# Side-chain substitutions in a minibinder against Gordonia gamma-glutamylcyclotransferase

The target is gamma-glutamylcyclotransferase from Gordonia.

Target sequence: MSDVDGELTRPSDTAGRHLVVAVGSNASPEVMRTKLARVATGEPGPPMARVTVSHLAVGHSAHVSARGYIPAAPYHAPEATLHAVGAWLTDAEATMLDHTEPNYRRMELSARDHPGIHDTAASFWVYVSLHGVLADPDADPVPLGTQAEIFDWLGTRIADHALRGPTTEVCRRLADPRVGARVSASMRSAGLSRPATLPLPDLETGSAPR

Starting binder sequence: MTEEEKELLEYIKEEAKDIKSPDDLFDLVDEIIEMGGGRPSKEFKKELKKTYKKASKKFGDNSPLARILKILLSL

Co-folded model of the target and the binder:
């Protein structure tokens, strides 16, 4: 069992707290303790536990981060099951976490549309990319891979020298805001950004034939 | 360790030198996670522990490098 697993404690009482399904570093109790320290009341951090979510997957956000890497982003995936870490945050904690996620919007998803959440919550929160997820035109989103894999994927679709070479060198080039913005814009102009489709749309107007 | 893991470790050491804020630190941690594409190998984790001990001794337990390594080891 990893060190993260040893710190995961299922809450017995979630009153006043909202489940956030975390990807990336937010799945770390240490990261959460540090990010939320200003609103903590001396606690070791929010309750965190492993959760399973249906119809949700993780791919790549259609943008270059300030550090020059391509961040993770969730998307609706009807055949997928996501094994993730959930954190139960107060309103104040969620507001603080929002400030650390400027490229994402915290969205409420229905447990009815995404079954598998372990508890009685009717909904949960997830951070959805403001930029969409990477995909070929008319294709499903690219599943989460390594930076080397996604840089190669981008490099065969975007003719930009900044995307060539070893992964760490690419990250350093893309960390230049002008270069990062140029590559992000190329993702859009090449048609490589798709909506995450989260939350699911209201089916009343979208019940047309398959 | 693979060559990719060796390169990542050196990258962590170099990039930690430029950390200016907690937000920079967390962004670097996210980058490192995405560069590995998953969980570290047992050998890589062992090397991270050794590097953490050295960094904590040389620069202090609250140094950017020590903090990054501590977070990675907690994943």

All structures and binding effects here are model predictions, and experiments might show something different.

## Helix 2 against target Ser25, Arg67 and Tyr69

The first candidate carries Glu31Trp in binder helix 2, where the glutamate lies against target Arg67 and Tyr69 and forms a salt bridge with the arginine. It scores below the starting design, which remains the baseline, the best design so far. Tryptophan still touches both residues and reaches target Thr168 and Cys171, but the salt bridge goes, as does one between binder Glu15 and target Arg172. Although binder Asp24 picks up target Arg67, extra surface at position 31 seems a poor trade for a polar partner.

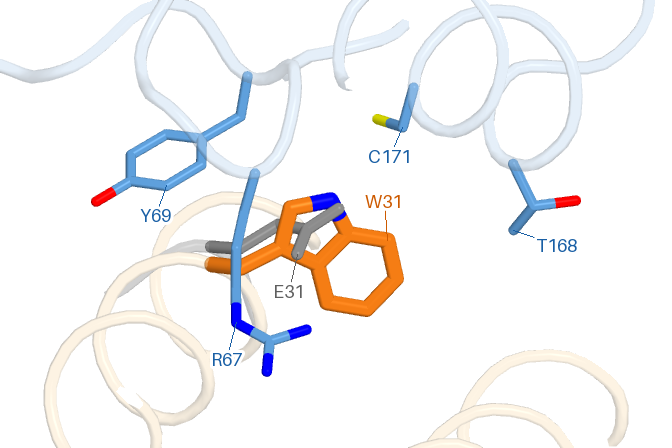
Glu31Trp, with the old side chain in gray, the new one in orange, and target Arg67, Tyr69, Thr168 and Cys171 in blue. These views use one predicted model apiece and draw its polar contacts as dashes; the text counts only contacts that most of the models share.

Next door, Asp30Ile replaces an aspartate that hydrogen-bonds to the backbone and side chain of target Ser25 and rests against Tyr69. Predicted binding is far weaker. Isoleucine touches target Ser25 and Val31 without those hydrogen bonds, the binder shifts, and its Glu34 loses hold of target Gln147. The polar bonds at position 30 probably help set the register of the helix.

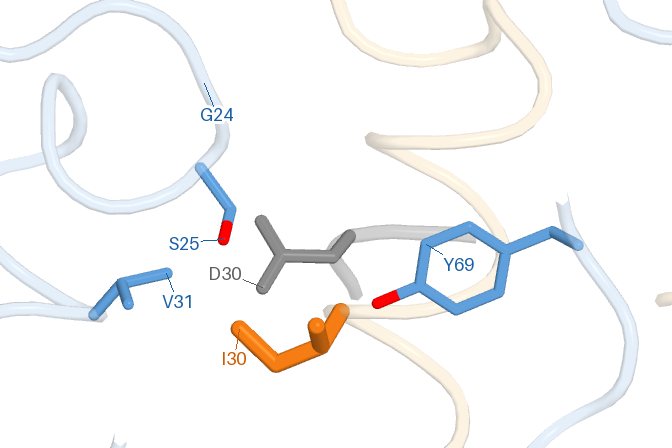
Asp30Ile beside target Gly24, Ser25, Val31 and Tyr69.

Leu28Ala shortens a helix 2 side chain that leans on target Arg67. This candidate underperforms the baseline in silico. Alanine hardly reaches the arginine, binder Glu31 loses its packing there too, and the bridge from binder Glu15 to target Arg172 disappears. The leucine may hold the long arginine side chain where its other partners can use it.

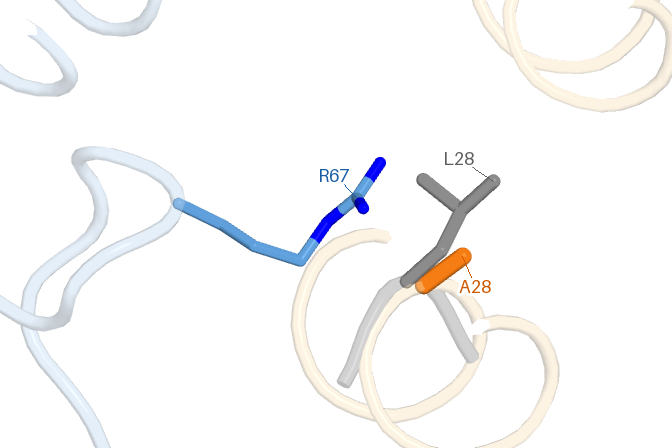
Leu28Ala next to target Arg67.

Glu31Tyr again replaces the glutamate that pairs with target Arg67 and touches Tyr69. It scores below the baseline. The new ring contacts target Tyr69 and Cys171 but leaves Arg67. As with tryptophan, binder Asp24 gains a bridge to that arginine while Glu15 loses its bridge to target Arg172. Both aromatic results suggest that position 31 is better filled by a slimmer side chain that can bond to target Arg67.

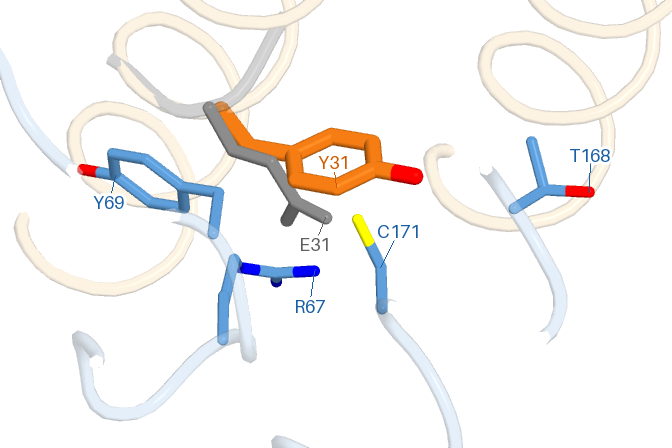
Glu31Tyr among target Arg67, Tyr69, Thr168 and Cys171.

## The flanking helices

One candidate combines Tyr11Met/Ile71Val/Ser74Leu/Leu75Val. In binder helix 1, Tyr11 lies against target Thr168 and Arg172. In helix 4, Ile71 contacts target Glu30 and Val31, while Ser74 hydrogen-bonds to target Ser28 and Leu75 rests against it. The combination scores far below the baseline. The binder can no longer be placed reliably on the target, so there are no new contacts to interpret. Disturbing both flanks may remove too much support, but no single substitution can be blamed.

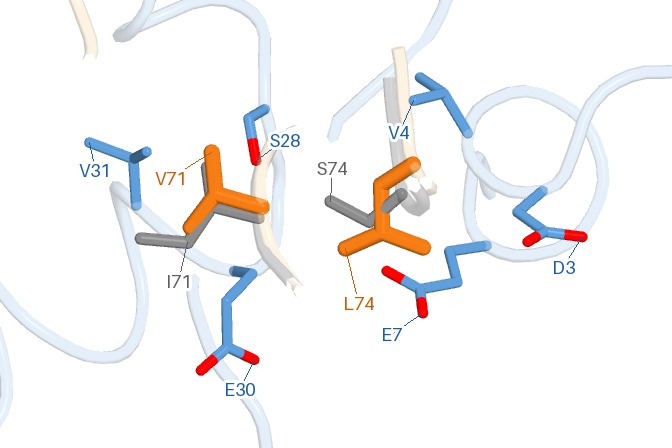
Ser74Leu and Ile71Val, with the candidate laid onto the earlier design's pose, near target Asp3, Val4, Glu7, Ser28, Glu30 and Val31.

## The end of helix 2 at target Gln147

Glu34Ser replaces a glutamate that touches target Tyr69, Ala72 and Gln147 and shares a backbone hydrogen bond with Gln147. Predicted binding is stronger, and this candidate becomes the baseline. Serine keeps the backbone bond and gives up only the Ala72 contact, while binder Asp30 settles against target Ser25. The long, charged side chain appears unnecessary, and a small one may let the helix seat more closely.

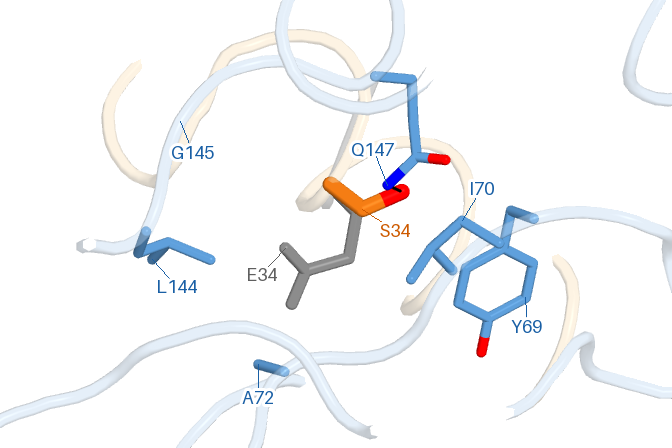
Glu34Ser with target Tyr69, Ala72, Gln147 and nearby residues.

Met35Ile changes the adjacent binder residue, which now contacts target Gln147 and Thr167. It outperforms the baseline in silico and is carried forward with Ser34. Isoleucine retains both contacts and adds target Cys171, although binder Ser74 loses its hydrogen bond to target Ser28. A branched, less flexible hydrophobic side chain plausibly fits this patch better than methionine.

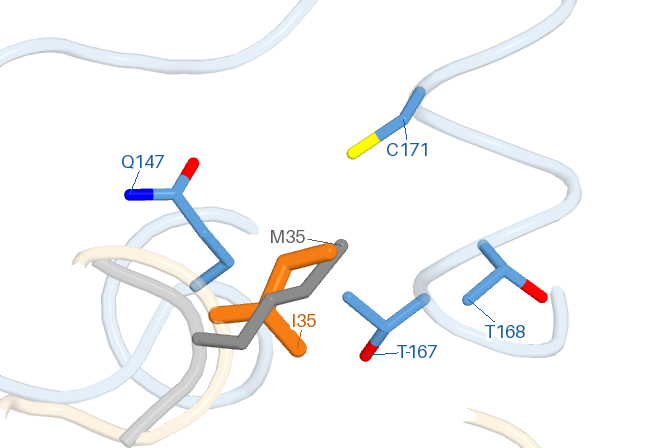
Met35Ile against target Gln147, Thr167, Thr168 and Cys171.

## The face of helix 2 and its neighbours

Glu7Asp/Phe26Ala/Glu31Gln/Phe44Met spans three binder helices. Glu7 in helix 1 only grazes target Pro166, and Phe44 in helix 3 has no lasting target contact. In helix 2, Phe26 sits against target Val31, Thr34 and Lys35, and Glu31 bridges to target Arg67 beside Tyr69. The candidate scores above the baseline, and all four substitutions are kept.

Gln31 hydrogen-bonds to both the backbone and side chain of target Arg67 and still touches Tyr69. Ala26 contacts target Lys35, and its backbone bonds to target Ser25. Asp7 stays marginal and Met44 stays out of the interface. The start of helix 2 also engages, with binder Pro22 meeting target Thr34, Asp23 meeting target Thr100, and Asp24 bridging to target Arg67, though some packing elsewhere is lost. Removing the bulky Phe26 may let that end approach, but the gain belongs to the group as a whole.

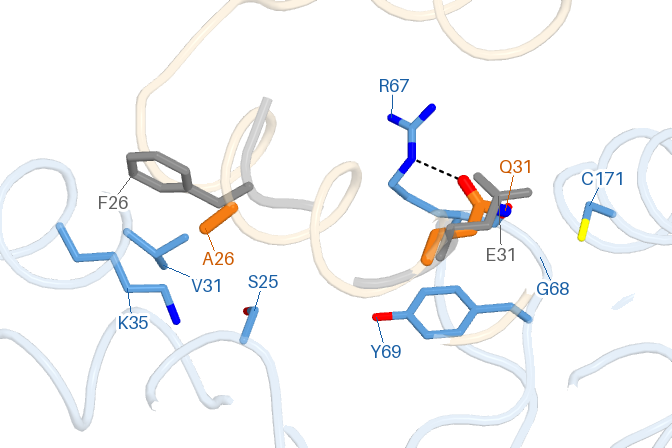
Glu31Gln and Phe26Ala with target residues including Ser25, Val31, Lys35, Arg67 and Tyr69.

Ile35His replaces the isoleucine nestled against target Gln147, Thr167 and Cys171. Predicted binding is weaker, so isoleucine stays. Histidine keeps the first two contacts and, like methionine, misses Cys171. A flat, polar ring probably fills this site less well than a compact aliphatic group.

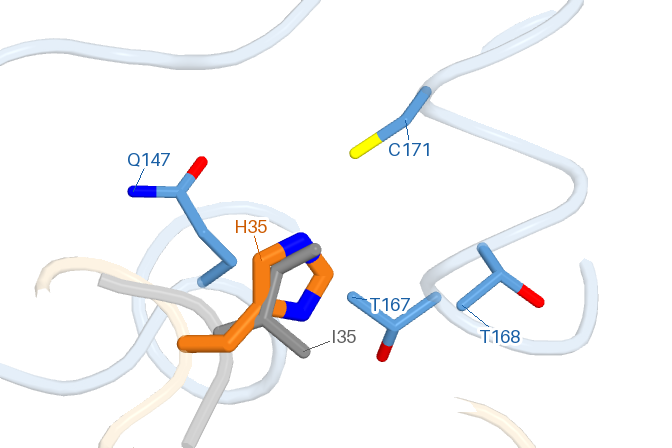
Ile35His beside target Gln147, Thr167, Thr168 and Cys171.

The binder has its own Arg67, in helix 4, which forms a salt bridge with target Glu30 and a hydrogen bond with target Thr34. With Arg67Lys, the candidate scores about level with the baseline and is not adopted. Lysine makes no persistent target contact, so the arginine's bonds apparently contribute little on balance, perhaps because water competes for them.

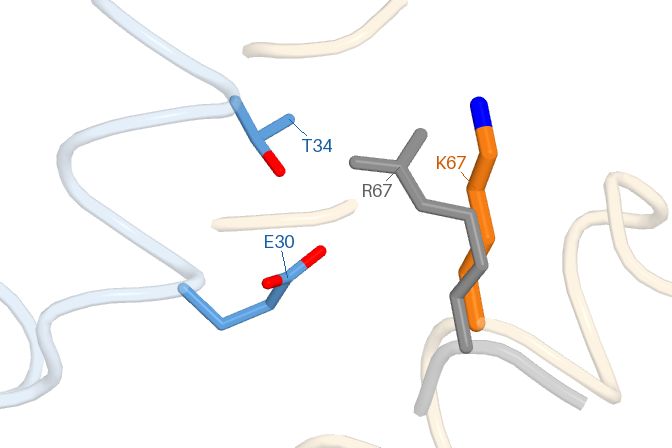
Binder Arg67Lys opposite target Glu30 and Thr34.

Back in helix 2, Asp30Thr alters an aspartate that now touches and hydrogen-bonds to target Tyr69 and Ser25, bonding to the serine's backbone. Predicted binding is essentially unchanged, and aspartate is retained. Threonine hydrogen-bonds to Ser25 and touches both residues, while binder Asp27 takes over the bond to target Tyr69. Set beside the isoleucine result, this suggests that hydrogen bonding matters more here than negative charge.

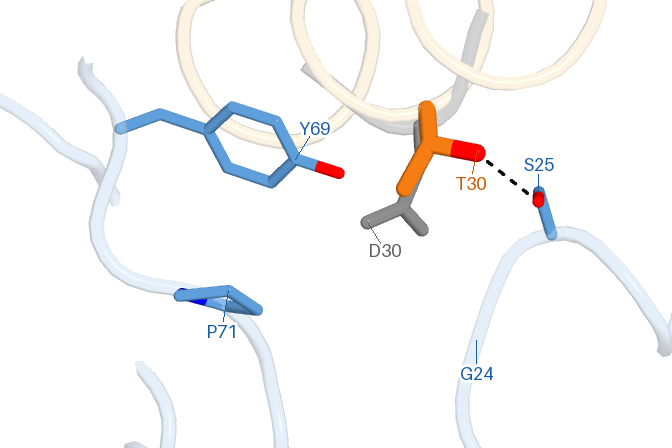
Asp30Thr near target Gly24, Ser25, Tyr69 and Pro71.

Leu28Asp puts a carboxylate in place of the leucine lying along target Arg67. In silico, it underperforms the baseline. Aspartate does form a salt bridge with the arginine, but binder Asp24 loses its own and Gln31 loses a hydrogen bond to the same residue. The new charge seems to compete with existing partners and, like alanine, it removes the leucine's nonpolar support.

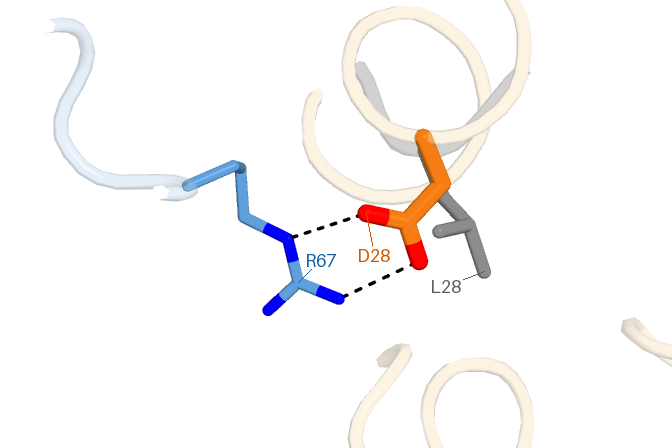
Leu28Asp beside target Arg67.

Gln31Glu restores the starting residue where glutamine hydrogen-bonds to target Arg67 and touches Tyr69. The two designs score about the same, and glutamine stays. Glutamate regains its salt bridge, while binder Asp24 loses its bridge to that arginine and Asp23 leaves target Thr100. Either polar residue seems adequate, so Glu31Gln alone is unlikely to explain the earlier group's gain.

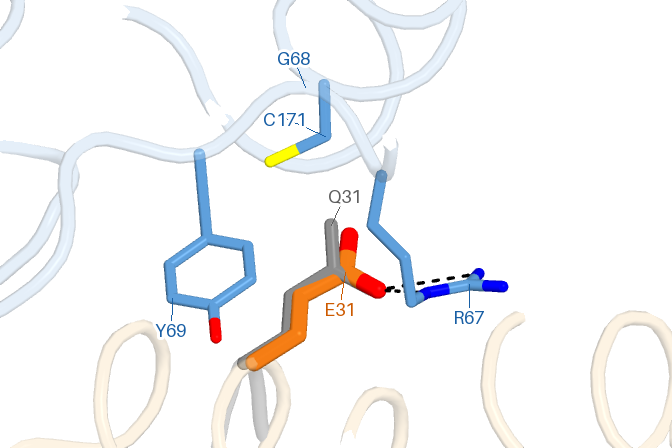
Gln31Glu with target Arg67, Gly68, Tyr69 and Cys171.

## The rim and the central hydrogen bonds

Gly37Asp adds a side chain in the loop after helix 2, where glycine just brushes target Thr146. Predicted binding hardly moves, and the baseline stands. Aspartate makes fuller contact with the threonine, but this peripheral contact appears to be worth little.

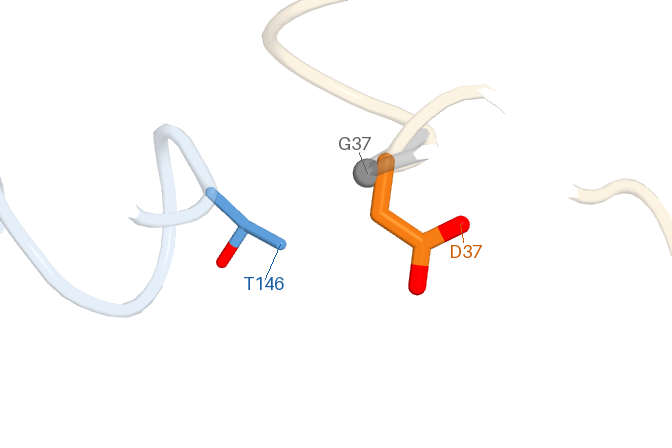
Gly37Asp next to target Thr146.

The next candidate is Leu8Phe/Asp23Glu/Asp24Pro/Arg67Gln. Binder Leu8 in helix 1 skims target Thr168, Asp23 touches target Thr100, Asp24 bridges to target Arg67, and the binder's Arg67 bonds to target Glu30 and Thr34. It underperforms the baseline in silico by a wide margin. Phe8 remains peripheral, Glu23 and Pro24 hold no stable contact, and Gln67 scarcely reaches target Glu30. Binder Ser74 also loses its backbone bonds to target Asp3 and Val4. Several of these contacts disappear without cost in other candidates, so the cause may be their combined loss, or strain from the proline or phenylalanine.

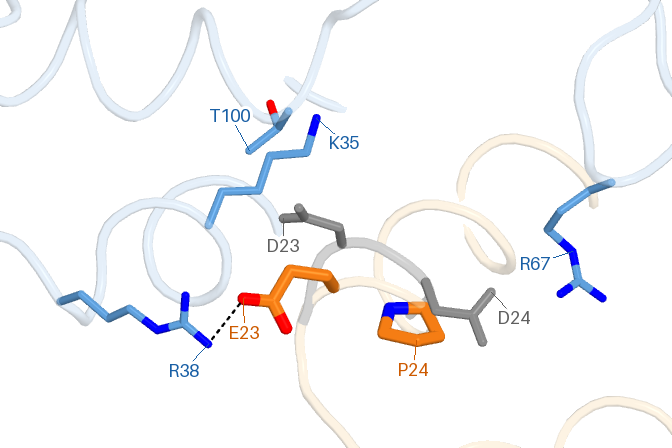
Asp23Glu and Asp24Pro near target Lys35, Arg38, Arg67 and Thr100.

Asp30Asn/Ser34Thr/Arg39Ser/Ile71Asn changes both centre and rim. Binder Asp30 bonds to target Ser25 and Tyr69, Ser34 contacts target Tyr69 and Gln147, loop residue Arg39 grazes target Ser2, and Ile71 rests on target Glu30 and Val31. Predicted binding is much weaker than the baseline's.

Asn30 preserves the hydrogen bonds, Thr34 adds one to target Gln147 but leaves Tyr69, and Ser39 is out of contact. Asn71 trades packing against target Val31 for a bond to its backbone. Meanwhile, binder Pro22 leaves target Thr34 and binder Arg67 loses its salt bridge. Losing hydrophobic contact at position 71 is one plausible cause, though the four effects cannot be separated.

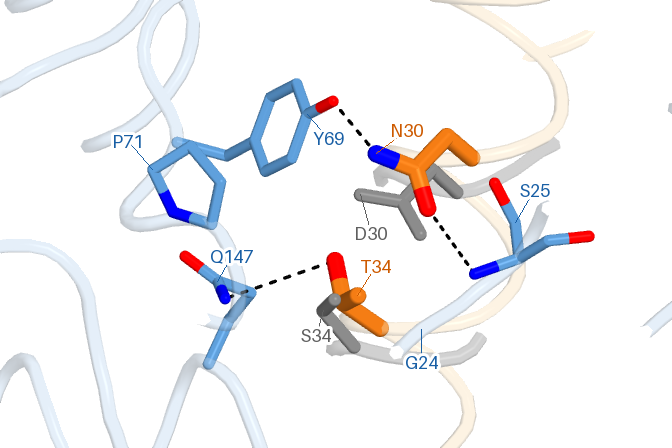
Asp30Asn and Ser34Thr with target Gly24, Ser25, Tyr69, Pro71 and Gln147.

Ser74Met sits at the end of helix 4, where the serine's backbone hydrogen-bonds to the backbone of target Asp3 and Val4. It scores on a par with the baseline, and serine is kept. Methionine retains the Val4 bond and lies against Asp3 instead of bonding to it, apparently an even exchange.

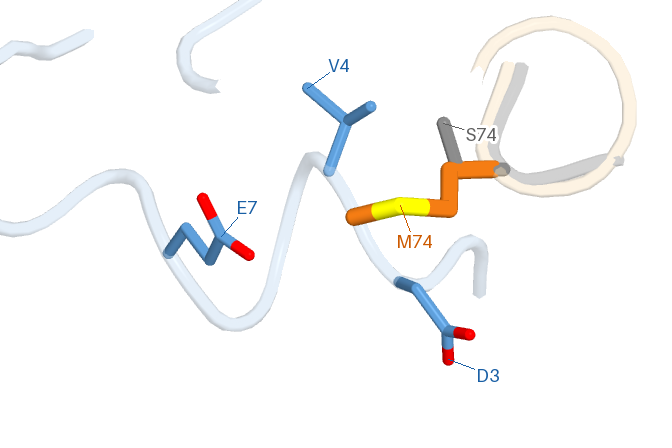
Ser74Met beside target Asp3, Val4 and Glu7.

## The interface as a whole

The best design carries Glu7Asp/Phe26Ala/Glu31Gln/Glu34Ser/Met35Ile/Phe44Met. It scores far above the starting design, and its interface is predicted with confidence.

Final binder sequence: MTEEEKDLLEYIKEEAKDIKSPDDLADLVDQIISIGGGRPSKEMKKELKKTYKKASKKFGDNSPLARILKILLSL

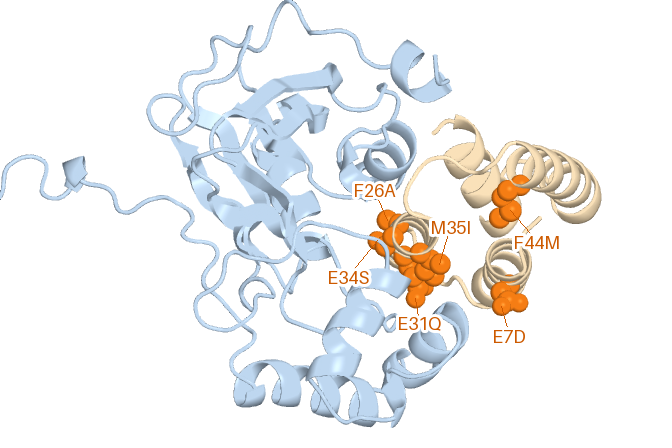
The final complex, with the target in pale blue, the binder in pale orange, and side chains that differ from the start as orange spheres.

The predictions favor a binder whose helix 2 carries the interface across target Ser25, Arg67, Tyr69 and Gln147. Target Arg67 is best served by nonpolar support from binder Leu28 and a polar partner, glutamine or glutamate, at position 31. Position 30 needs a small side chain that hydrogen-bonds to target Ser25, and aspartate and threonine both serve. Serine is preferred to glutamate at 34, and isoleucine at 35 reaches target Cys171. These are the two gains traceable to single substitutions, whereas alanine at 26 is favored only as part of a group.

On the flanks, binder Tyr11, Asp24 and Ile71 are prudent to keep, although the evidence comes only from combined substitutions. The rim is more tolerant, accepting aspartate at 37, lysine at 67 or methionine at 74 with little predicted effect. The predictions argue against aromatics at 31, isoleucine at 30, alanine or aspartate at 28, and histidine at 35. An added contact or salt bridge is not expected to help when it displaces the central interactions already in place.